# A helical minibinder against alanine racemase

The target is a bacterial alanine racemase.

Target sequence: MSSEPSFRGPARARLEVDLDALAANWHLLARTARRAETAAVVKADAYGLGMAPVASRLWREGCRTFFVAVPDEGVALRRLLPQARILVLSGVGRGEEEAFLDHALVPVLNDPGELGLWRRLARRLERVLPAALHVDTGMNRLGFRPSDFAALDHEDLAGLALRLVISHLACADEPDHPLNARQLQAFRRLAARFPAVPRSLAASAGILLGPDFHFELVRPGLALYGASPLSSGARPVLRPVVRLVAPVLQLRTIDEPGTVGYGATHAVEPGARIAIVALGYADGFPRQAGGGRASVRVAGVSCPVVGRVSMDTLAVDVSALPGDAVRPGSEVEVLAGPGAVEALADAAGTAAYEILTRLGSRFARRYLGAGEQVEDGAP

Starting binder: MKLSAETKFEIEQRLYALEWQAEQFEVRVEAYENDPDPDFREYLRDRLEWYKSKIKEARKLLKKK

Backbone model:
Amino acid sequence: MSSEPSFRGPARARLEVDLDALAANWHLLARTARRAETAAVVKADAYGLGMAPVASRLWREGCRTFFVAVPDEGVALRRLLPQARILVLSGVGRGEEEAFLDHALVPVLNDPGELGLWRRLARRLERVLPAALHVDTGMNRLGFRPSDFAALDHEDLAGLALRLVISHLACADEPDHPLNARQLQAFRRLAARFPAVPRSLAASAGILLGPDFHFELVRPGLALYGASPLSSGARPVLRPVVRLVAPVLQLRTIDEPGTVGYGATHAVEPGARIAIVALGYADGFPRQAGGGRASVRVAGVSCPVVGRVSMDTLAVDVSALPGDAVRPGSEVEVLAGPGAVEALADAAGTAAYEILTRLGSRFARRYLGAGEQVEDGAP
Amino acid sequence: MKLSAETKFEIEQRLYALEWQAEQFEVRVEAYENDPDPDFREYLRDRLEWYKSKIKEARKLLKKK
């Protein structure tokens, strides 16, 4: 990996997205769930990484079904992938109908109100409309209540072509959690209501629970992007997808006892060496990961992030490095290599999902493929 | 032959699902045609033929010929 000379002085941080690693992770999950179709969750701009290059690469790899959160994401994805199956997880609301029809989006209907809206549209148009159904099996987020789902009859579904029945595991990240088996059992019973309709229960973590959870379609998200979906147990071998680097703006050698950053929360002694790095919480570095909880790599060495993270900068104690190993313009690896996203999430007391989705817009973005690179903002 | 509205609905839902799955399995058969596991290649082919057979069956039930 080479750094560009353009990082002299106040240079933009760089986010590198390895599409070859992304593809390898998708294929690993597809081989793990061989009997199921392997879809891709690309909502929230592919978890902050860029939906267009991510989805385009996965299409070339053989992915045909994509999940987005809201219809606007589906519209954007349809412009890129004319033939893809696009399912919208948040369902369909009033005023959104035209986007679904014009772009051939499939709503995941989450309650009787959404179902009624969609069915009335099918009746008004005298058309058969595609739909998926989401039934809650214990997460208590979206999805039909089990009693409402069990009570559906042919009149409730008239004019609809059911494409998929889904549910979502609440505790798949903990493989031994008893709710996993309870949700599996509930889902089998509820989905039997529509025995011909394909079923999907597993997202990234659920794929790793075993073949009983795979059914006809799996919906990996986080694992595609190189972060382990498990909070306990043996981690899958996933290729890291993201590399985030930022330049040193100033190197400070401390002459007198003092402190670093807002609130004077981090004491420093004479001789300490502090690098000020051009990445802050406005860029998505969690403020909670300061105070020595997170580390970054400088010249190959793990160095702690000290003091409070500022909006546009963070401070790194580089005292462990030789005096000439770091200078203004030196590259700091904020996220690099296996486990880096998880480590930052742990330091911030949050999930890897939040680390990825909070990555800001002040990066030069570079997409690495098999012999191709796609740069953000290029013509 | 006349089908009740409920029976017709059930057969129609079966047909919609079968067609949806058959289309996807055609993609998978092609995508994995050179997969080194011969049992997996056979699984995909057998499932596709099963879907095609069930589609013909469902269409016949919906149309009186």
């Amino acid at each position: 990996m080479s750094s560009e000379p353009s990082f002299r002085g106040p240079a933009r941080a760089r986010l590198e997205v390895d599409l070859d690693a992304l593809a390898a992770n998708w294929h690993l999950l597809a081989r793990t769930a061989r009997r199921a179709e392997t879809a891709a969750v690309v909502k929230a701009d592919a978890y902050g990484l860029g939906m267009a290059p991510v989805a385009s690469r996965l299409w070339r790899e053989g992915c045909r079904t994509f999940f987005v959160a809201v219809p606007d994401e589906g519209v954007a994805l349809r412009r890129l992938l004319p033939q893809a199956r696009i399912l919208v997880l948040s369902g369909v609301g009033r005023g959104e109908e035209e986007a679904f029809l014009d772009h051939a989006l499939v709503p995941v209907l989450n309650d009787p109100g959404e179902l009624g809206l969609w069915r009335r549209l099918a009746r008004r148009l005298e058309r058969v409309l595609p739909a998926a159904l989401h039934v809650d099996t214990g997460m208590n987020r979206l999805g039909f209540r089990p009693s409402d789902f069990a009570a559906l009859d042919h009149e409730d579904l008239a004019g609809l072509a059911l494409r998929l029945v889904i549910s979502h595991l609440a505790c798949a990240d903990e493989p031994d959690h008893p709710l996993n088996a309870r949700q599996l059992q509930a889902f089998r019973r509820l989905a039997a209501r529509f025995p011909a309709v394909p079923r999907s229960l597993a997202a990234s973590a659920g794929i790793l629970l075993g073949p009983d959870f795979h059914f006809e379609l799996v919906r990996p998200g986080l694992a595609l992007y190189g972060a382990s979906p498990l909070s306990s147990g043996a981690r899958p071998v996933l290729r890291p997808v993201v590399r985030l680097v930022a330049p040193v703006l100033q190197l400070r050698t401390i002459d007198e006892p003092g402190t670093v950053g807002y609130g004077a929360t981090h004491a420093v002694e004479p001789g300490a060496r502090i690098a000020i790095v051009a990445l802050g919480y406005a860029d998505g570095f969690p403020r909670q990961a300061g105070g020595g909880r997170a580390s970054v790599r400088v010249a190959g060495v793990s160095c702690p992030v000290v003091g409070r993270v500022s909006m546009d900068t963070l401070a790194v104690d580089v005292s462990a490095l030789p005096g000439d190993a770091v200078r203004p313009g030196s590259e700091v690896e904020v996220l690099a290599g296996p486990g880096a996203v998880e480590a930052l999430a742990d330091a911030a007391g949050t999930a890897a999902y939040e680390i990825l989705t909070r990555l800001g817009s002040r990066f030069a973005r570079r997409y690495l493929g098999a012999g191709e690179q796609v740069e953000d903002g290029a013509p | 032959m006349k089908l009740s509205a409920e029976t017709k609905f059930e057969i129609e839902q079966r047909l919609y699902a079968l067609e949806w799955q058959a289309e996807q399995f055609e993609v998978r058969v092609e995508a994995y045609e050179n997969d080194p596991d011969p049992d997996f290649r056979e699984y995909l082919r057998d499932r596709l033929e099963w879907y095609k057979s069930k589609i013909k069956e469902a269409r016949k039930l919906l149309k009186k010929k």

All structures and binding effects described here were computed rather than measured.

## The first helix and its middle turns

The first variant carried Y16M. The binder's Tyr16 lay against the target's Val128 and Ala161, and its backbone hydrogen-bonded to Arg163. Here the swap lowered predicted binding, so the starting design remained the incumbent, the best design so far. Methionine kept the other contacts but missed Val128, suggesting that a flexible chain covers this nonpolar patch less well than a ring.

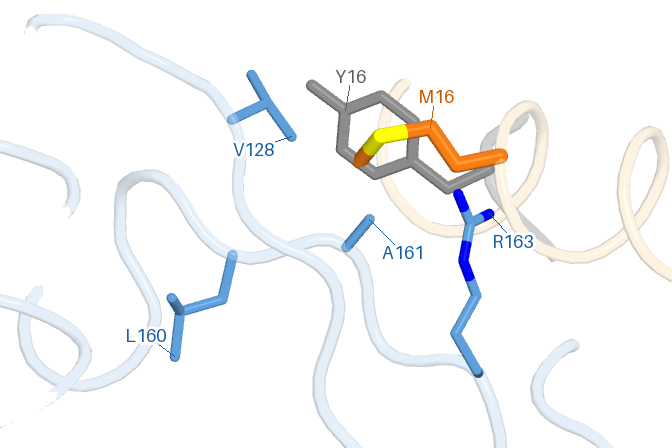
Y16M near the target's Val128, Ala161 and Arg163, with the old side chain gray, the new one orange and target residues blue. Only one of the repeated predictions is pictured each time, with dashes for its possible hydrogen bonds; the text counts only contacts that most of the models share.

A17V enlarged an alanine that only grazed the target's Ala196, Val197 and Pro198. The predicted verdict was a badly impaired binder. Valine settled against Pro198, but the binder's Glu6 and Phe9 left the target's His154, and Phe9 traded Leu157 for Val128 and Gly159. The branched side chain may have nudged the helix out of place.

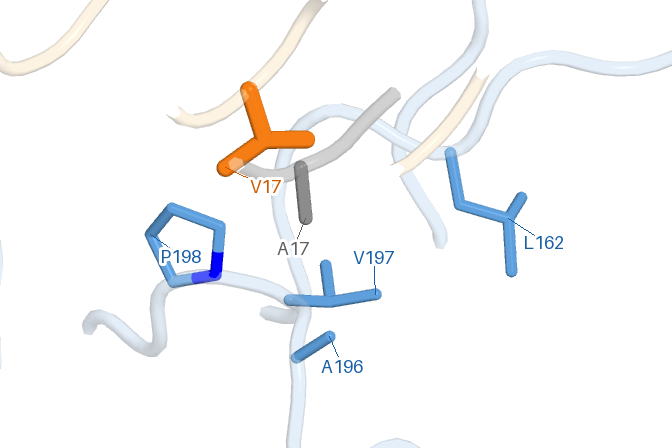
A17V beside the target's Ala196, Val197 and Pro198.

Next came A5Q, Q24E and F40M together. The binder's Ala5 brushed the target's His154, Gln24 hydrogen-bonded to Glu37, and Phe40 rested on Arg34. Relative to the incumbent, this was a poorer binder in the model. Met40 still reached Arg34, but Gln5 found no steady partner and Glu6 slipped off the target's His154. The new Glu24 put a negative charge beside the target's Glu37, a plausible penalty, though it was not tested alone.

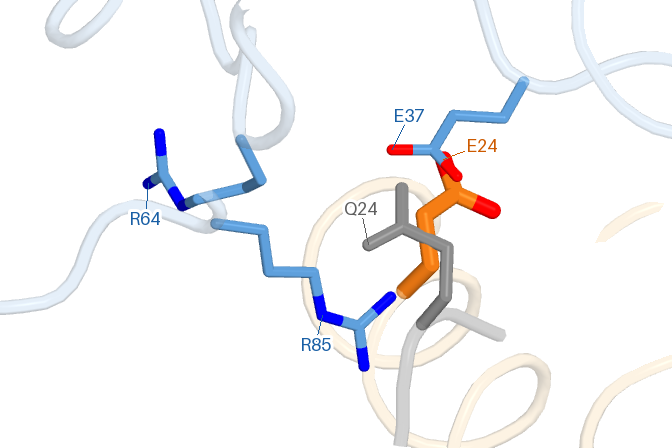
Q24E with the target's Glu37, Arg64 and Arg85.

F9Y, R14K and Y16G changed Phe9, which packed against the target's His154 and Leu157, Arg14, which leaned on Ala196, and Tyr16 over Val128 and Ala161. One would expect this variant to bind far more weakly. Tyr9 added hydrogen bonds to the backbone of target residues Leu157 and Leu160, and Lys14 kept Ala196, but Gly16 hardly reached the target. Glycine removes the ring and tends to destabilize helices, making it the likeliest culprit.

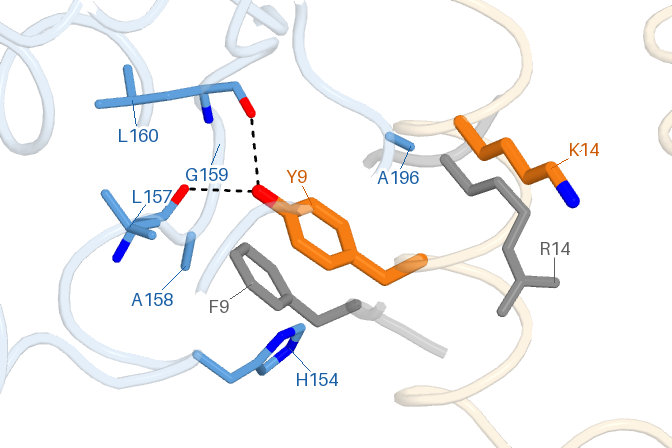
F9Y and R14K near the target's His154, Leu157, Leu160 and Ala196.

Q13H replaced a glutamine that packed on the target's Leu162 and hydrogen-bonded to the backbone of both Leu160 and Leu162. Against the incumbent, the variant was at a large predicted disadvantage. Histidine touched Ala161, Leu162 and Val197 but kept only the bond to Leu162, and the binder's Tyr16 lost its bond to Arg163. Glutamine's amide can donate and accept hydrogen bonds at once, apparently in a geometry the ring could not copy.

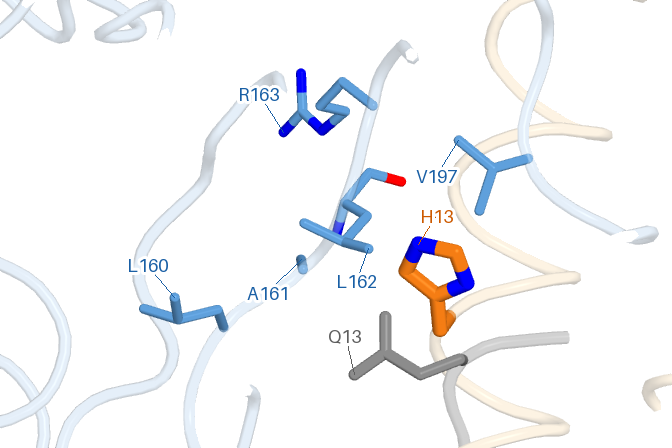
Q13H among the target's Leu160, Ala161, Leu162 and Val197.

Y16D put an acid in place of the tyrosine covering the target's Val128 and Ala161. The swap sharply lowered predicted binding. The model could not place this variant with confidence, so its contacts are unknown. A short, charged side chain is probably a poor match for that nonpolar surface.

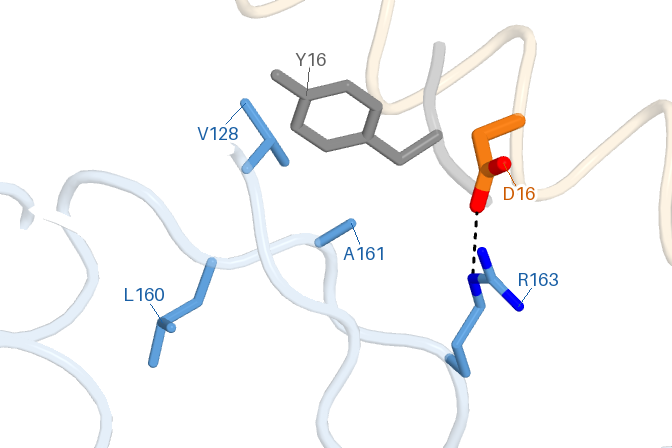
Y16D with the target's Val128, Ala161 and Arg163.

R14S, Y16A and E23D shortened Arg14 on the target's Ala196, Tyr16 on Val128 and Ala161, and Glu23, which formed a salt bridge with Arg85. The computed verdict was a severely impaired binder. Asp23 preserved the bridge, but Ser14 only skimmed Ala196 and Ala16 fell short of Val128. Lost packing at these two positions could explain the drop.

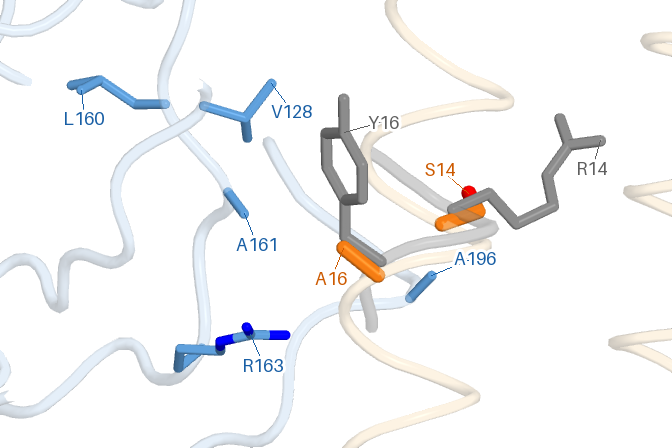
Y16A and R14S near the target's Val128, Ala161 and Ala196.

## Around the target's Arg34 and Glu37

R14Y, Q24H and Y43E altered Arg14 against the target's Ala196, Gln24 with its hydrogen bond to Glu37, and Tyr43, which lay on Arg35 from the binder's second helix. Relative to the incumbent, they made a much poorer predicted binder. Tyr14 kept its contact, and Glu43 gained salt bridges to Arg34 and Arg35. His24 touched Glu37 without hydrogen-bonding to it. That loss may have mattered, but the contacts hardly explain so large a fall.

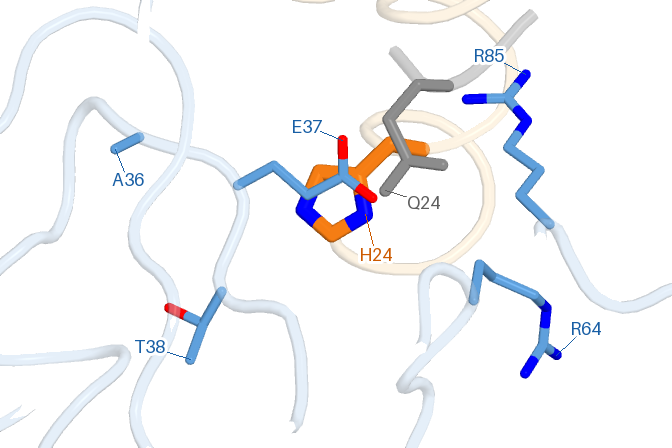
Q24H near the target's Glu37, Arg64 and Arg85.

F40W changed a second-helix phenylalanine whose only partner was the target's Arg34. One would expect this variant to bind more tightly, and it became the incumbent. Tryptophan spread across Ala30, Arg31 and Arg34 and hydrogen-bonded to the Arg34 backbone. The binder's Tyr32 also gained a hydrogen bond to the target's His27. The indole likely suits this site because it offers both a broad face for the arginine side chains and an NH for the backbone.

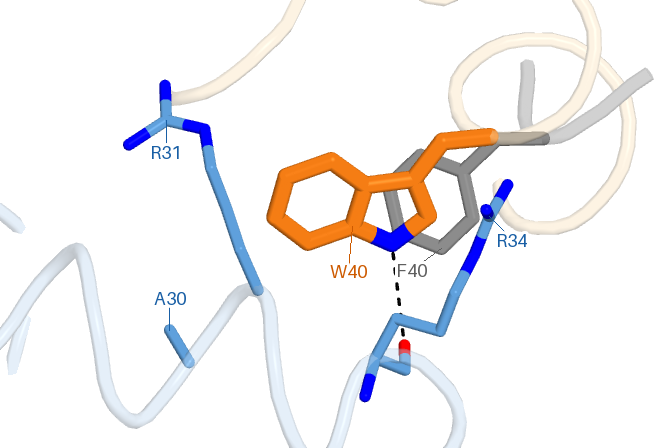
F40W against the target's Ala30, Arg31 and Arg34.

On that background came E6K, V27N and E30R. The binder's Glu6 touched the target's His154, Val27 sat against Gly62 and Arg64, and Glu30 had no steady partner. The predicted contest was about a tie, and the incumbent stayed. Lys6 and Asn27 made only glancing contact, and Arg30 found nothing steady. The binder's Trp20 gained a hydrogen bond to the target's Glu37 and contact with Arg64, perhaps offsetting losses at binder positions 9, 13 and 16.

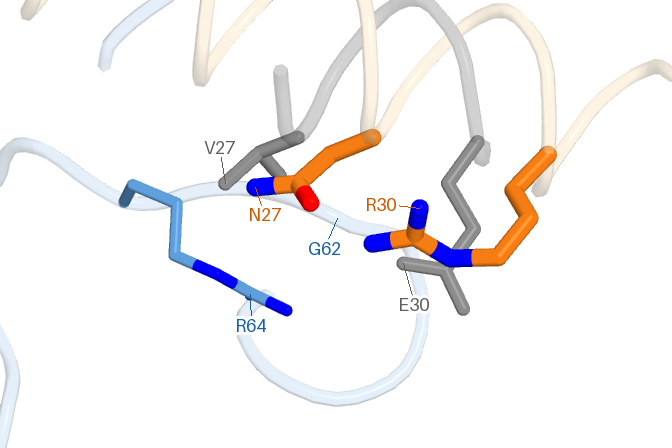
V27N and E30R, shown with the target's Gly62 and Arg64.

R47D reversed a second-helix charge that made no lasting contact with the target. Here the swap reduced computed binding. Asp47 made none either, yet the binder's Trp40 lost the target's Ala30 and its bond to Arg34, and Arg28 no longer packed on Glu37. The effect looks indirect: aspartate is a weak helix former and may have unsettled the helix carrying Trp40.

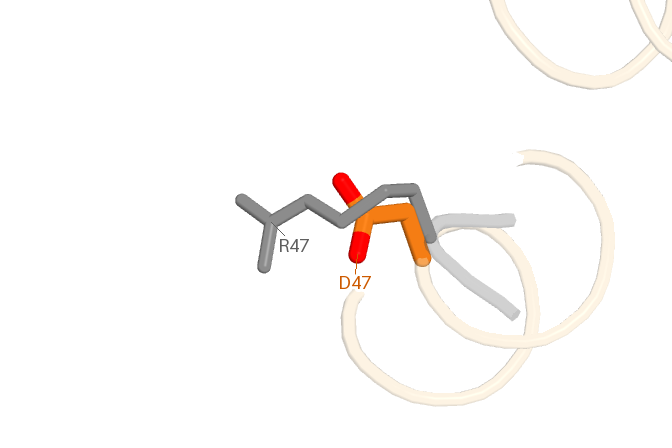
R47D, with no target residue near enough to draw.

## Along the length of the binding face

Y16E replaced the ring over the target's Val128 and Ala161 with glutamate. The predicted verdict was a heavily impaired binder. As with aspartate, no reliable bound arrangement emerged. The extra length did not rescue the acid, nor did the target's nearby Arg163, which again suggests that this spot needs nonpolar cover.

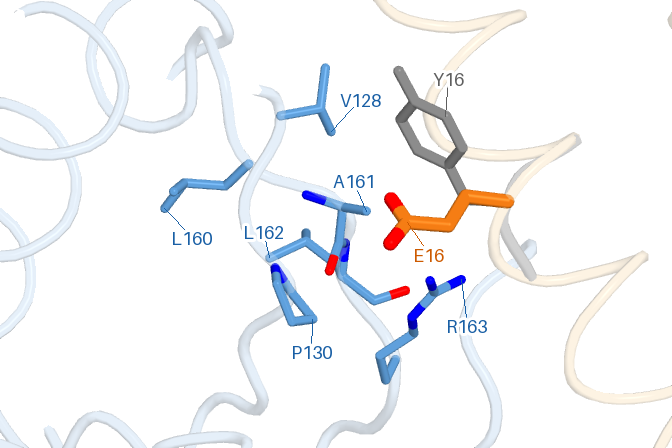
Y16E laid onto the earlier design's pose, near the target's Val128, Ala161 and Arg163.

E6K, Q24S and D39E came as a set. The binder's Glu6 touched the target's His154, Gln24 now rested on Glu37 without a hydrogen bond, and Asp39 grazed Arg34. Relative to the incumbent, this was a better predicted binder, and all three swaps were carried forward. Lys6 held His154 and Ser24 hydrogen-bonded to Glu37, while Glu39 had no steady partner and the binder's Tyr43 lost a bond to the target's Arg35 backbone. The serine hydroxyl is an appealing explanation, but no variant isolated it.

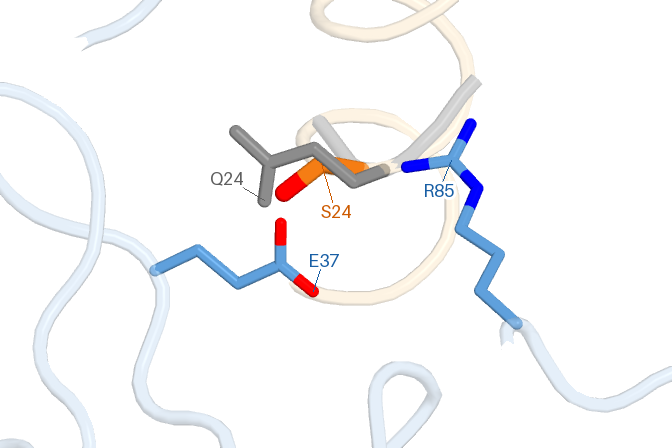
Q24S with the target's Glu37 and Arg85.

A17G, R47D and K60E changed Ala17, which now packed against the target's Pro198, and two binder residues without steady target partners, Arg47 and Lys60. One would expect the variant to bind more weakly. Gly17 almost lost Pro198, and neither new acid engaged the target. The binder's Trp40 again left the target's Ala30, and Asp37 lost its salt bridge to Arg34. Since R47D had been unfavorable alone, glycine cannot simply take the blame.

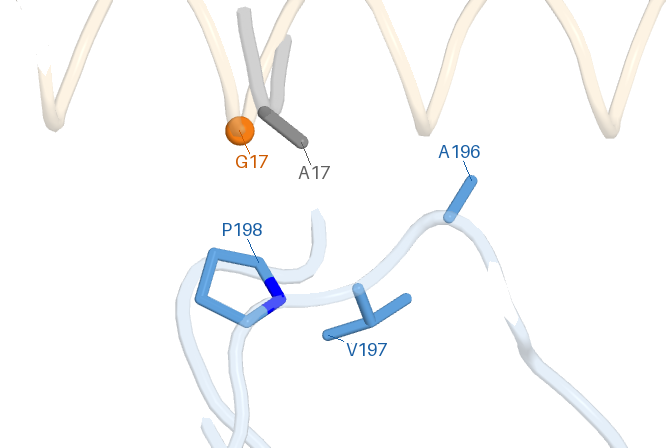
A17G beside the target's Ala196, Val197 and Pro198.

F9W, Q13T and Y43E replaced Phe9 on the target's His154 and Leu157, Gln13 with its bonds to the Leu160 and Leu162 backbone, and Tyr43 on Arg35. The predicted advantage went to the incumbent. Trp9 additionally reached Phe194, and Glu43 paired with Arg34 and Arg35, but Thr13 made neither backbone bond. Threonine was probably too short, and the gains elsewhere did not seem to compensate.

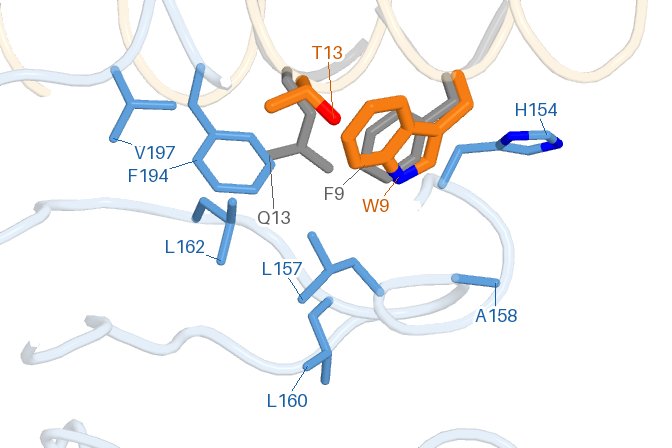
F9W and Q13T near the target's His154, Leu157, Leu162 and Phe194.

F9L, D37Q and W40Q changed Phe9 on the target's His154 and Leu157, the loop residue Asp37 with its salt bridge to Arg34, and Trp40 across Ala30, Arg31 and Arg34. Here the swaps lowered modelled binding. Leu9 shifted to Glu155 and Ala158, Gln37 gave up the salt bridge, and Gln40 held Arg34 and its backbone bond but missed Ala30 and Arg31. Any of these losses could have contributed.

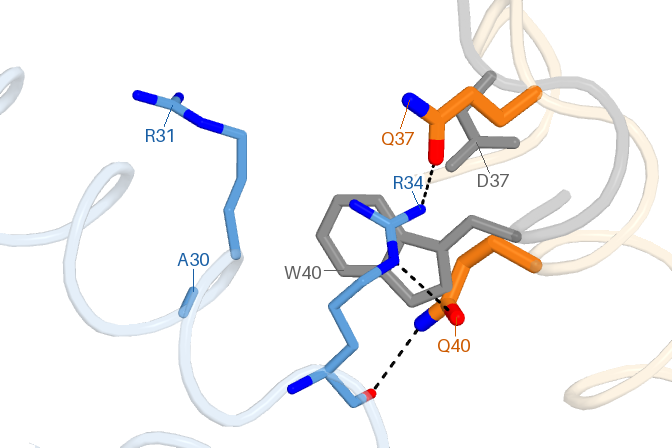
W40Q and D37Q with the target's Ala30, Arg31 and Arg34.

## What this target wants

The best design overall carried E6K, Q24S, D39E and F40W. It was predicted to bind better than the start, with a confidently modelled interface.

Final binder: MKLSAKTKFEIEQRLYALEWQAESFEVRVEAYENDPDPEWREYLRDRLEWYKSKIKEARKLLKKK

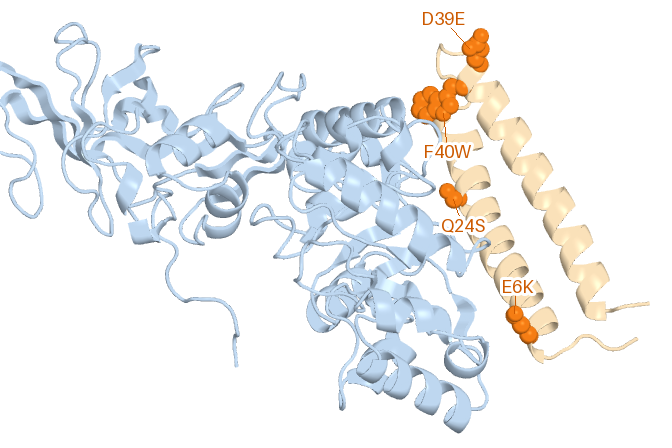
The whole final complex, with the target pale blue, the binder pale orange and side chains that differ from the start as orange spheres.

On the binder's first helix, the predictions favor Gln13 for bonding to the target's Leu160 and Leu162 backbone, the Tyr16 ring over Val128 and Ala161, and a small Ala17 against Pro198. Phe9 on the target's His154 and Leu157 is worth keeping, though it was only changed in combinations. Further along, Trp20 and Glu23 engage the target's Arg85, Arg28 bonds to the Arg34 and Ala36 backbone, and position 24 seems to suit a neutral hydrogen-bond donor such as serine facing Glu37.

At the target's arginine-rich patch around Arg31 and Arg34, the predictions favor the binder's Trp40, the one gain traced to a single swap, with Asp35 and Asp37 supplying salt bridges. They argue against acids at binder position 16, valine at 17, histidine at 13 and aspartate at 47, and less firmly against an acid at 24. Extra contacts were no guarantee: several variants added salt bridges or hydrogen bonds and were still predicted to bind more weakly.